# Supplementary Note: Side-chain chemistry at a mixed-charge site on a DUF1456 domain-containing protein

## The site and the starting design

The target was the DUF1456 domain-containing protein from *Planctobacterium marinum*. Its chosen site poses an awkward chemical problem, because acidic, basic, aromatic and greasy side chains sit close together on helices and loops. A binder must therefore place each charge opposite its partner while still burying enough nonpolar surface. All structures and outcomes below were computed from a model's rating of the interface; none was measured.

Target sequence: MLLNDIFRRLRFALSLDNKATIAVFKLVDHDLDEEYLMNMMKKEDESGFLPCRDKTLCLFLDGLIVKNRGKQEGGPAPGLMAGQRLSNNDILRKIKIAQSYQQEDMMKILQLANFKIGKSELSALFRKPDHRSYRACGDQLLRNFLQGMVKKHRPDARTS

Starting binder, 64 residues: METIIEMYRRLIVEAHMDIAKLEALAYKLQGGEFRRIRKAVIKRIIDLEAYQSYLFKKLRKELQ

Structure prediction before any mutation:
């Protein structure tokens, strides 16, 4: 799953238009251009498509945390270092923080997308990568989670 | 005829694509035998990010 798809689905689930999205990036001191943003919203085969970088999605998620929870004690998040990748587990964790979801909220969101998960399986997604019980978040799980967010935050949108 | 706004937007996209290519390269260079070259690739990424930030600033001034 492309990072563009994740970014697009998050914007839709949270009803973030271009102005609101640019304001989210500004909260982490990044000036974004509207046309640059629109190029990332294009489909991969569409003229002008711009692949979303891991750092860009990370900045967006960190900006959402600031928007919804205020600036964090200890200063801004360190962000993604050059050469690092943003894992699906990291994406899910940052969404959980930004939305202040509890474990029960996460399970209900997945259930809205007809994706059943046990408490221990969900907890394993949030363990550190070197933990014996760590479980990598697959694209299917993340896709269903984002679909569940759409159903949670935009219940009437599903009829269109 | 390209306007100055179109020029900055084009340069921003070109920098983005260059950074993305270098990130893919850095990912392939994860082994310890590639440590020096990977560091050089990462330094170039950082320099291009600073350049792109400068371009965003210039574009914002033109749009005011």
């Amino acid at each position: 799953m492309l990072l563009n798809d994740i970014f697009r689905r998050l914007r839709f689930a949270l009803s973030l238009d271009n102005k609101a999205t640019i304001a989210v990036f500004k909260l982490v001191d990044h000036d974004l251009d509207e046309e640059y943003l629109m190029n990332m919203m294009k489909k991969e085969d569409e003229s002008g498509f711009l692949p979303c970088r891991d750092k860009t999605l990370c900045l967006f998620l960190d900006g959402l945390i600031v928007k919804n929870r205020g600036k964090q004690e200890g200063g801004p998040a360190p962000g993604l270092m050059a050469g690092q990748r943003l894992s699906n587990n990291d994406i899910l964790r940052k969404i959980k923080i930004a939305q202040s979801y509890q474990q029960e909220d996460m399970m209900k969101i997945l259930q809205l997308a007809n994706f059943k998960i046990g408490k221990s399986e969900l907890s394993a997604l949030f363990r550190k990568p070197d933990h014996r019980s760590y479980r990598a978040c697959g694209d299917q799980l993340l896709r269903n989670f984002l679909q569940g967010m759409v159903k949670k935050h935009r219940p009437d949108a599903r009829t269109s | 005829m390209e306007t100055i706004i179109e020029m900055y937007r084009r340069l921003i996209v070109e920098a983005h694509m260059d950074i993305a290519k270098l990130e893919a390269l850095a990912y392939k260079l994860q082994g310890g035998e590639f440590r020096r070259i990977r560091k050089a690739v990462i330094k170039r990424i950082i320099d291009l990010e600073a350049y792109q930030s400068y371009l965003f600033k210039k574009l914002r001034k033109e749009l005011q």

Two binder helices covered the site. On the target, Asp33, Glu35 and Tyr36 formed an acidic and aromatic end, Gly48 to Pro51 a mostly nonpolar loop, Arg53 and Lys55 a basic centre, and Ala82 to Arg85 a second loop. Each step below altered the best design so far, and only a variant predicted to be better replaced it.

## Arg9Leu/Glu49Lys

Binder Arg9, on helix 1, formed salt bridges with target Asp33 and Glu35. Binder Glu49, on helix 2, did the same with target Arg53 and Lys55. The mutations made the first residue greasy and reversed the charge of the second. In essence, Arg9Leu/Glu49Lys pushed predicted binding sharply downward, and the starting design was kept. The model gave no reliable placement for the variant, so no new contacts can be described. A likely reason is charge: leucine cannot pair with acids, and lysine would face two basic residues. The pair does not show which change mattered more.

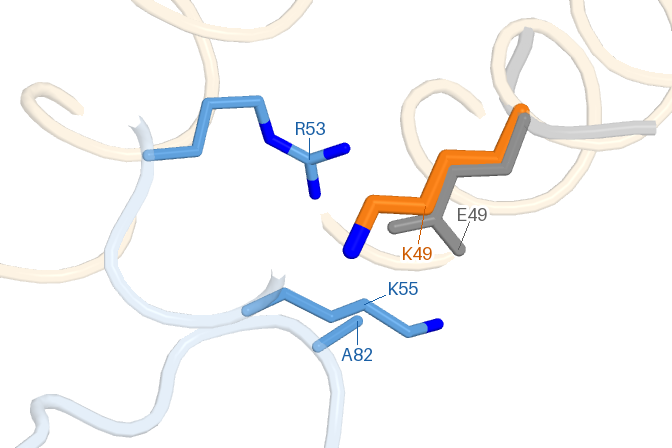
Glu49Lys laid onto the earlier design's pose, near target Arg53, Lys55 and Ala82, with the old side chain gray, the new one orange and the target's residues blue. Throughout, dashed lines are the polar contacts of just the one model drawn; some don't hold up in repeat predictions, and the text doesn't count them.

## Arg9Gly/Glu23Thr

Arg9 was again the partner of target Asp33 and Glu35, while binder Glu23, further along helix 1, formed a salt bridge with target Arg53. The mutations removed one side chain and replaced the other with a small, neutral one. With Arg9Gly/Glu23Thr in place, the best design so far was predicted to remain much the better binder, and it was retained. The variant's pose was too uncertain to read. Both new residues lack charge, which probably cost the interface its ionic pairing, though the two effects cannot be separated.

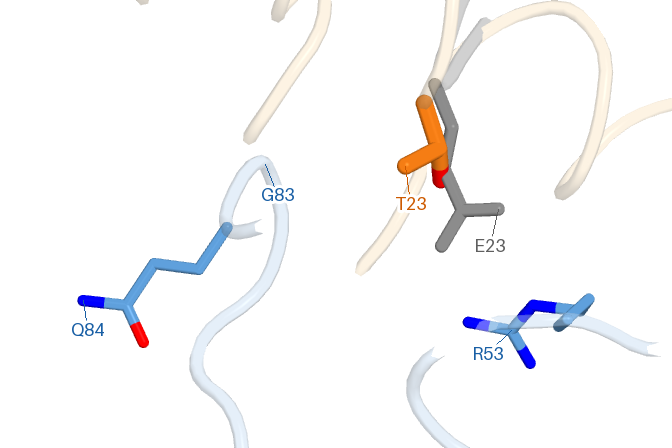
Glu23Thr laid onto the earlier design's pose, near target Arg53, Gly83 and Gln84.

## His16Ile/Ile42Val

Binder His16 sat mid-helix 1, hydrogen-bonded to Tyr36 and to the backbone of Pro51 while resting on Tyr36, Leu50 and Arg53. Binder Ile42, on helix 2, lay against Ala82. Variant His16Ile/Ile42Val gave a large loss in predicted affinity, and the best design so far stood. Ile16 kept only the contact with Leu50, whereas Val42 still touched Ala82. Arg9 and Val13 gained contacts with Tyr36, but Phe56 lost Asp33. Isoleucine's inability to hydrogen-bond through its side chain may explain much of the loss, although the mutations were not tested apart.

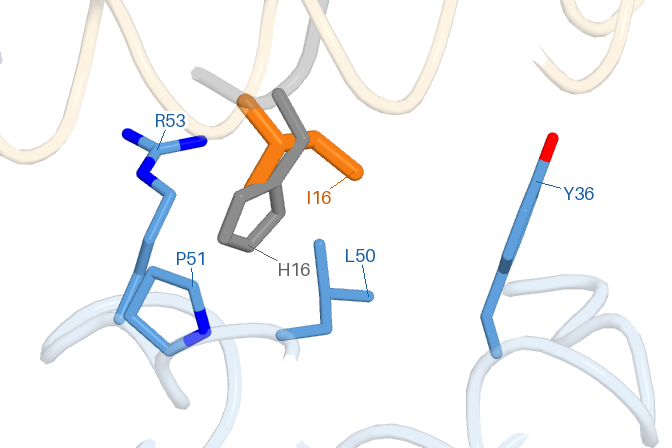
His16Ile, near target Tyr36, Leu50, Pro51 and Arg53.

## Glu23Arg

This single mutation reversed the charge of Glu23, the salt-bridge partner of target Arg53. The verdict on Glu23Arg was strongly reduced predicted binding, and glutamate was kept. The binder shifted, and Arg23 paired with Asp54 and lay along Arg85 instead. His16 lost its contacts with Tyr36 and Leu50 and its hydrogen bond to the backbone of Pro51. The likely cause is that a positive charge here is repelled by Arg53; the new bridge to Asp54 evidently did not compensate in the model.

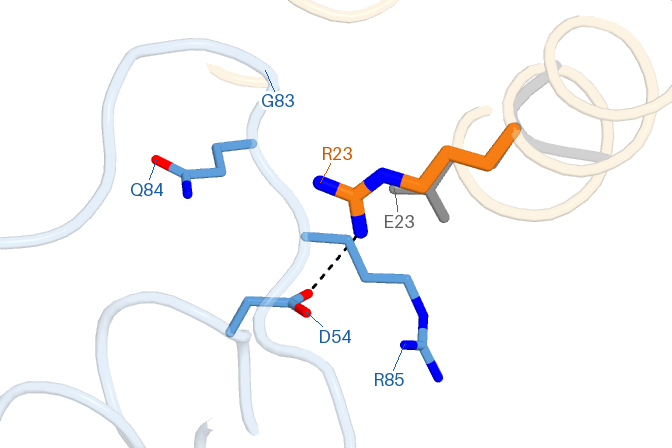
Glu23Arg, with the old binder laid onto the new pose, near target Asp54, Gly83, Gln84 and Arg85.

## Glu49Lys/Leu59Gln

Glu49 bridged target Arg53 and Lys55, and binder Leu59, near the end of helix 2, rested on Asp33. The mutations put a positive charge at the first position and a polar amide at the second. One would expect the Glu49Lys/Leu59Gln variant to bind the target much more weakly than the best design so far, which was carried forward unchanged. No dependable pose emerged. Lysine opposite two basic residues is the plainest suspect, but the contribution of Leu59Gln remains unknown.

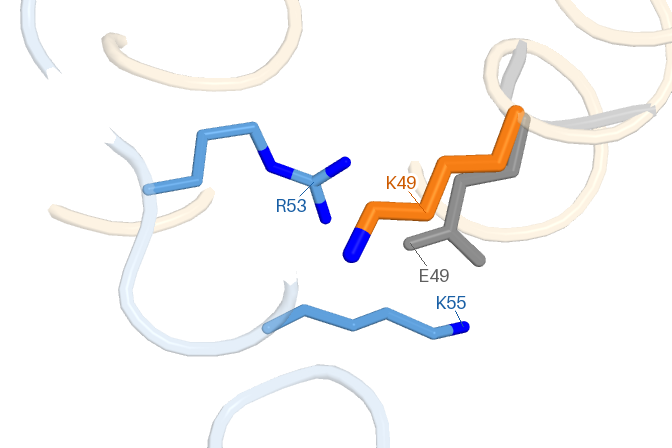
Glu49Lys laid onto the earlier design's pose, near target Arg53 and Lys55.

## Glu23Asp/Leu59Arg

Here Glu23, paired with target Arg53, became the shorter acid, while Leu59, resting on Asp33, became a long base. Overall, Glu23Asp/Leu59Arg pushed predicted binding far downward, and neither mutation was adopted. The model could not place the variant with confidence. Arg59 might have been expected to suit the acidic Asp33, so charge alone does not account for the result. Loss of leucine's nonpolar surface or of glutamate's reach could each have contributed.

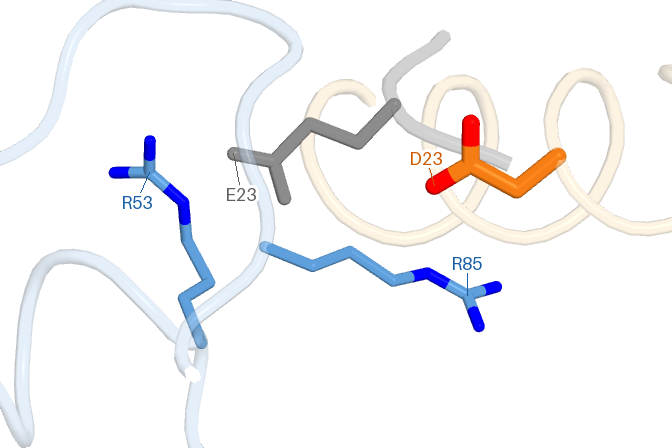
Glu23Asp laid onto the earlier design's pose, near target Arg53 and Arg85.

## Ala24Asp

Binder Ala24, next to Glu23 on helix 1, had no steady contact with the target. The mutation gave it a negative charge. With Ala24Asp in place, the best design so far was predicted to be outperformed as a binder of the target, so Asp24 was carried forward. The new side chain formed a salt bridge with target Arg85. As this was the only change, the predicted gain belongs to it, probably through the pairing of opposite charges.

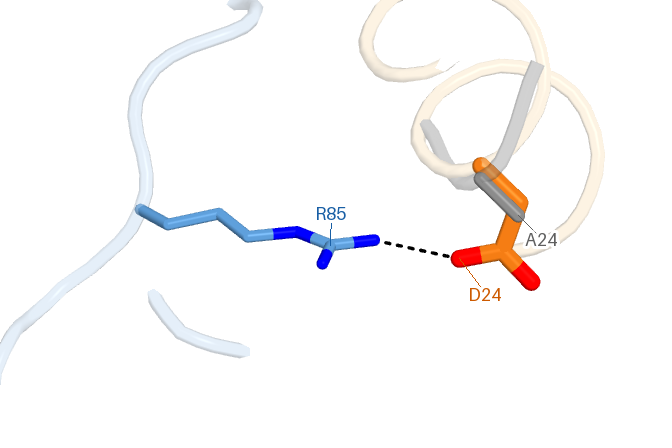
Ala24Asp, near target Arg85.

## Ile19Leu/Leu59Glu

Binder Ile19, on helix 1, lay against target Arg53, and Leu59 rested on Asp33. The mutations exchanged one greasy residue for another and introduced an acid at position 59. Variant Ile19Leu/Leu59Glu gave a large loss in predicted affinity, leaving the Asp24 design in place. Leu19 kept its contact with Arg53, but Glu59 brought a negative charge close to Asp33. Arg9 lost its bridge to Asp33, and Phe56 lost contact there too. Repulsion between the two acids is the likeliest reason.

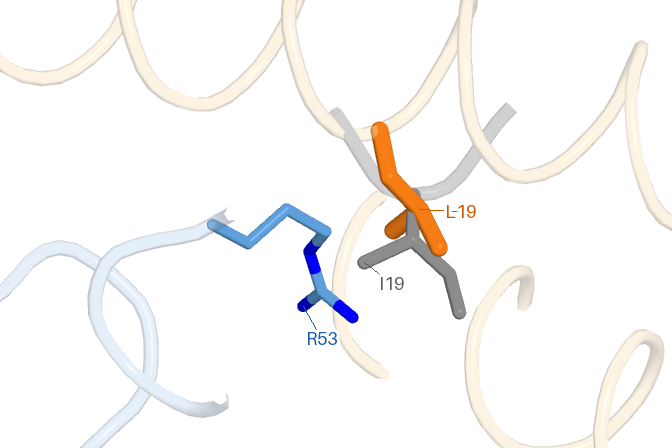
Ile19Leu, near target Arg53.

## Ile19Trp/Phe56His

Ile19 lay against target Arg53, and binder Phe56, on helix 2, covered Asp31, Leu32, Asp33 and Tyr36. Both mutations introduced aromatic rings, one of them more polar than the phenylalanine it replaced. The verdict on Ile19Trp/Phe56His was unchanged predicted binding, and the best design so far was kept. Trp19 reached Lys55 as well as Arg53, and His56 kept its neighbours while hydrogen-bonding to the backbone of Asp33. Glu23, however, exchanged its bridge to Arg53 for a hydrogen bond to the backbone of Gly83, and Arg38 lost its own bond there. These gains and losses may have offset one another.

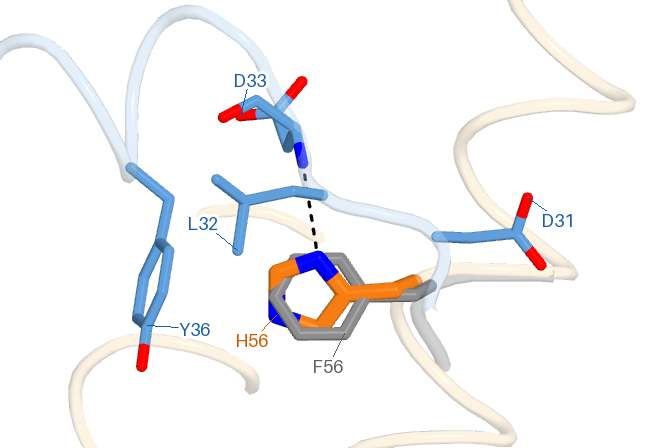
Phe56His, near target Asp31, Leu32, Asp33 and Tyr36.

## Leu63Met

Binder Leu63, at the far end of helix 2, made only marginal contact with target Asp33. The mutation substituted another nonpolar side chain of similar size. One would expect the Leu63Met variant to bind the target about as tightly as the best design so far, which remained the reference. Met63 touched Asp33 just as lightly, so little at the interface had changed.

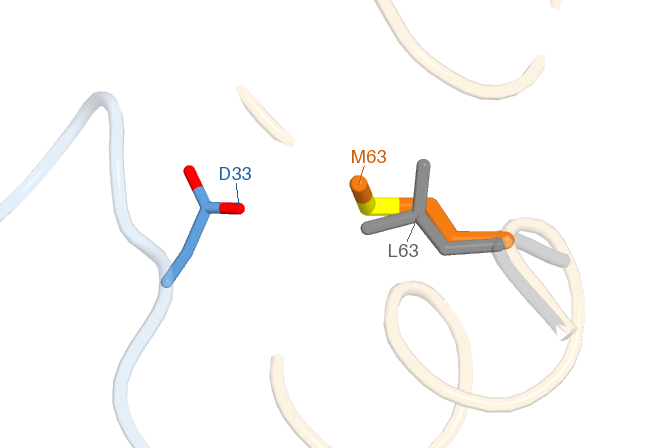
Leu63Met, near target Asp33.

## Ala15Val

Binder Ala15, on helix 1, had no steady contact with the target, and the mutation enlarged it modestly. In the model, Ala15Val pushed binding essentially nowhere, and alanine was retained. Val15 made no steady contact either, which fits the absence of a clear effect.

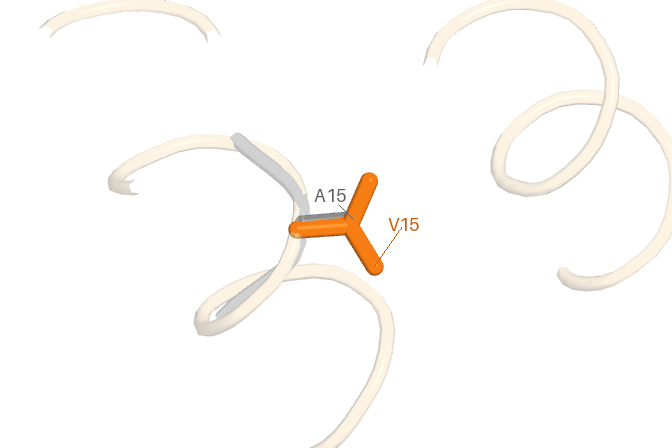
Ala15Val, with no target residue close enough to be drawn.

## Ile4Pro

Binder Ile4 lay near the start of helix 1, away from the target. Proline often disrupts helices, though it is better tolerated near their beginnings. With Ile4Pro in place, the best design so far was predicted to be matched as a binder of the target, and it was not replaced. Pro4 gained no steady contact, and its remoteness from the interface probably explains the parity.

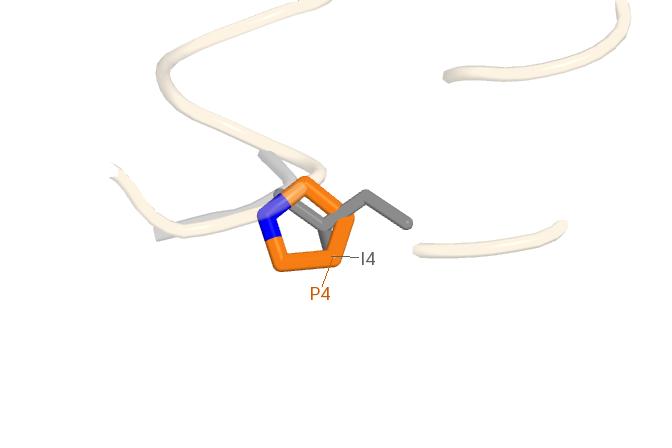
Ile4Pro, with no target residue close enough to be drawn.

## Glu23Arg/Glu49Asp

Both acids served the target's basic centre, Glu23 through Arg53 and Glu49 through Arg53 and Lys55. The mutations reversed the first charge and shortened the second side chain. Variant Glu23Arg/Glu49Asp gave a plain loss in predicted affinity, and both glutamates stayed. The binder adopted a different pose: Arg23 bridged Asp54 and hydrogen-bonded to the backbones of Gly83 and Gln84, while Asp49 kept its salt bridges with Arg53 and Lys55. Since those bridges survived, the misplaced positive charge at position 23 is the likelier problem, as its earlier test alone also suggests.

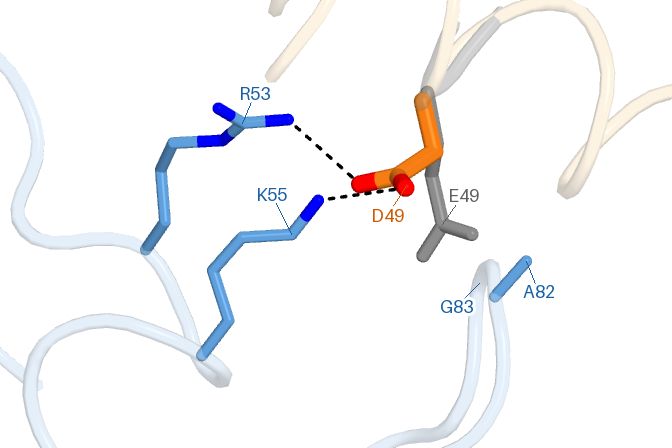
Glu49Asp, with the old binder laid onto the new pose, near target Arg53, Lys55, Ala82 and Gly83.

## Arg9Asp/Asp24Tyr

Arg9 bridged target Asp33 and Glu35, and Asp24 bridged Arg85. The mutations made the first residue acidic and the second neutral and aromatic. The verdict on Arg9Asp/Asp24Tyr was strongly reduced predicted binding, so Arg9 and Asp24 were kept. The pose shifted; Asp9 hydrogen-bonded to Tyr36 but sat near the like-charged Glu35, and Tyr24 found no steady contact. Both positions lost their ionic pairing, which probably weakened the interface, though their shares cannot be told apart.

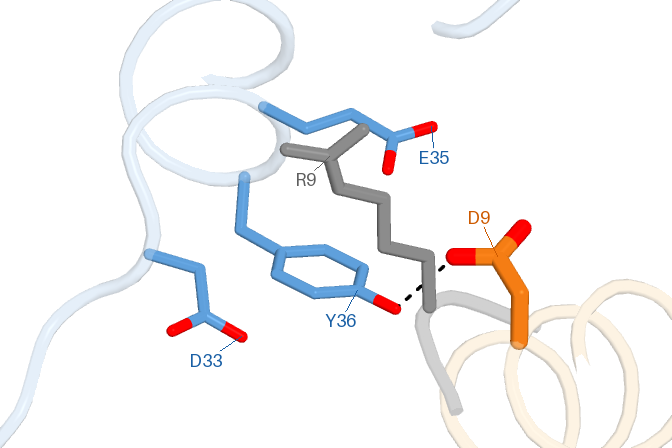
Arg9Asp, near target Asp33, Glu35 and Tyr36.

## Ile19Val/Leu59Asp

Ile19 rested on target Arg53 and Leu59 on Asp33. The mutations trimmed the first side chain and made the second acidic. One would expect the Ile19Val/Leu59Asp variant to bind the target far more weakly than the best design so far, which was again kept. No trustworthy pose was obtained. An acid facing Asp33 is the more obvious liability, but the loss cannot be assigned to it alone.

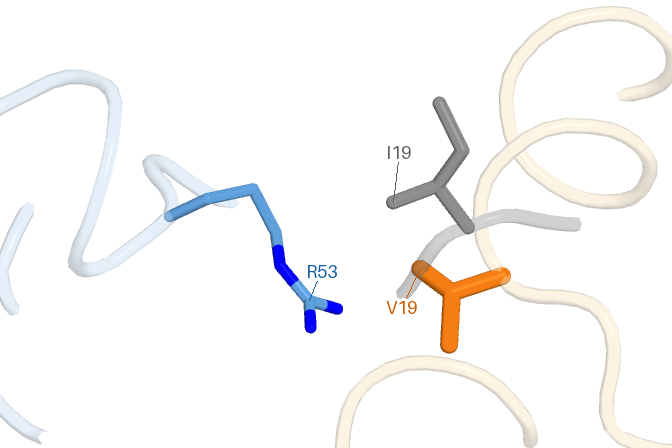
Ile19Val, near target Arg53.

## Ala20Leu/Lys58Gln

Binder Ala20, on helix 1, and Lys58, on helix 2, both lacked steady target contacts. The mutations enlarged a nonpolar residue and neutralized a base. Taken together, Ala20Leu/Lys58Gln pushed predicted binding upward, and both were carried forward. The pose shifted so that Leu20 rested on Pro51, Ile12 moved from Tyr36 to Leu50, and Val13 met Gly48. Arg9 gave up its bridge to Asp33. Added nonpolar contact with the loop is a plausible reason; Gln58 still touched nothing steadily, but its share was not isolated.

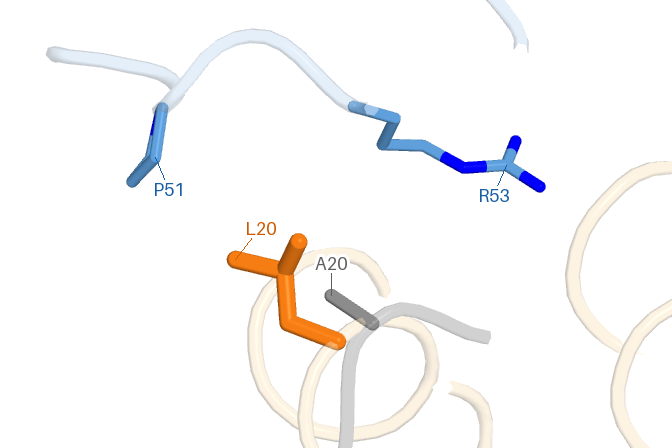
Ala20Leu, near target Pro51 and Arg53.

## The overall best design

The best design overall carried Ala24Asp, Ala20Leu and Lys58Gln, and was predicted to bind better than the start.

Final binder: METIIEMYRRLIVEAHMDILKLEDLAYKLQGGEFRRIRKAVIKRIIDLEAYQSYLFKQLRKELQ

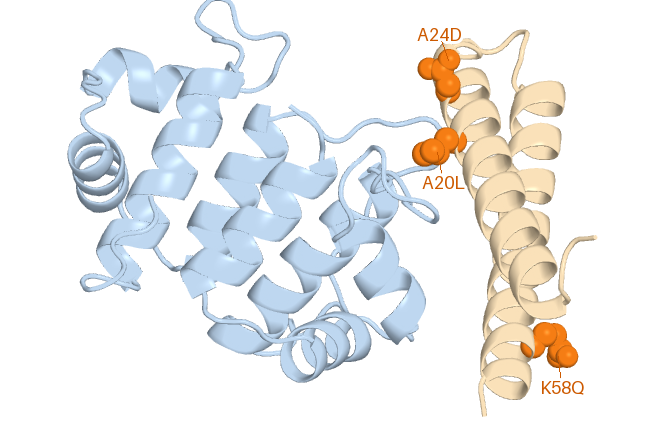
The whole final complex, with the target pale blue, the binder pale orange and the side chains that differ from the start shown as orange spheres.

## What this target wants from a binder

The predictions favor a binder that mirrors the target's charges. Facing Arg53, Lys55 and Arg85, they favor acids at positions 23, 49 and 24. Arginine at 23 did poorly alone and in combination; lysine at 49 failed only in pairs, so that lesson is less certain. Toward Glu35, arginine at position 9 is favored, although its replacements were never tested singly.

Around these pairs, the modelled interface favors nonpolar contact: leucine at 20 against Pro51, and isoleucine or valine at 12 and 13, respectively, beside Leu50 and Gly48. Histidine at 16 seems worth keeping for its combined polar and packing roles. Position 19 accepted tryptophan, and 56 accepted histidine, when the two changed together. Leucine at 59 appears preferable to the polar or charged residues tried, all of them in pairs. The predictions thus advise against placing bases near Arg53 or acids near Asp33 and Glu35, and suggest that changes away from the contact surface, as at 4 and 15, matter little.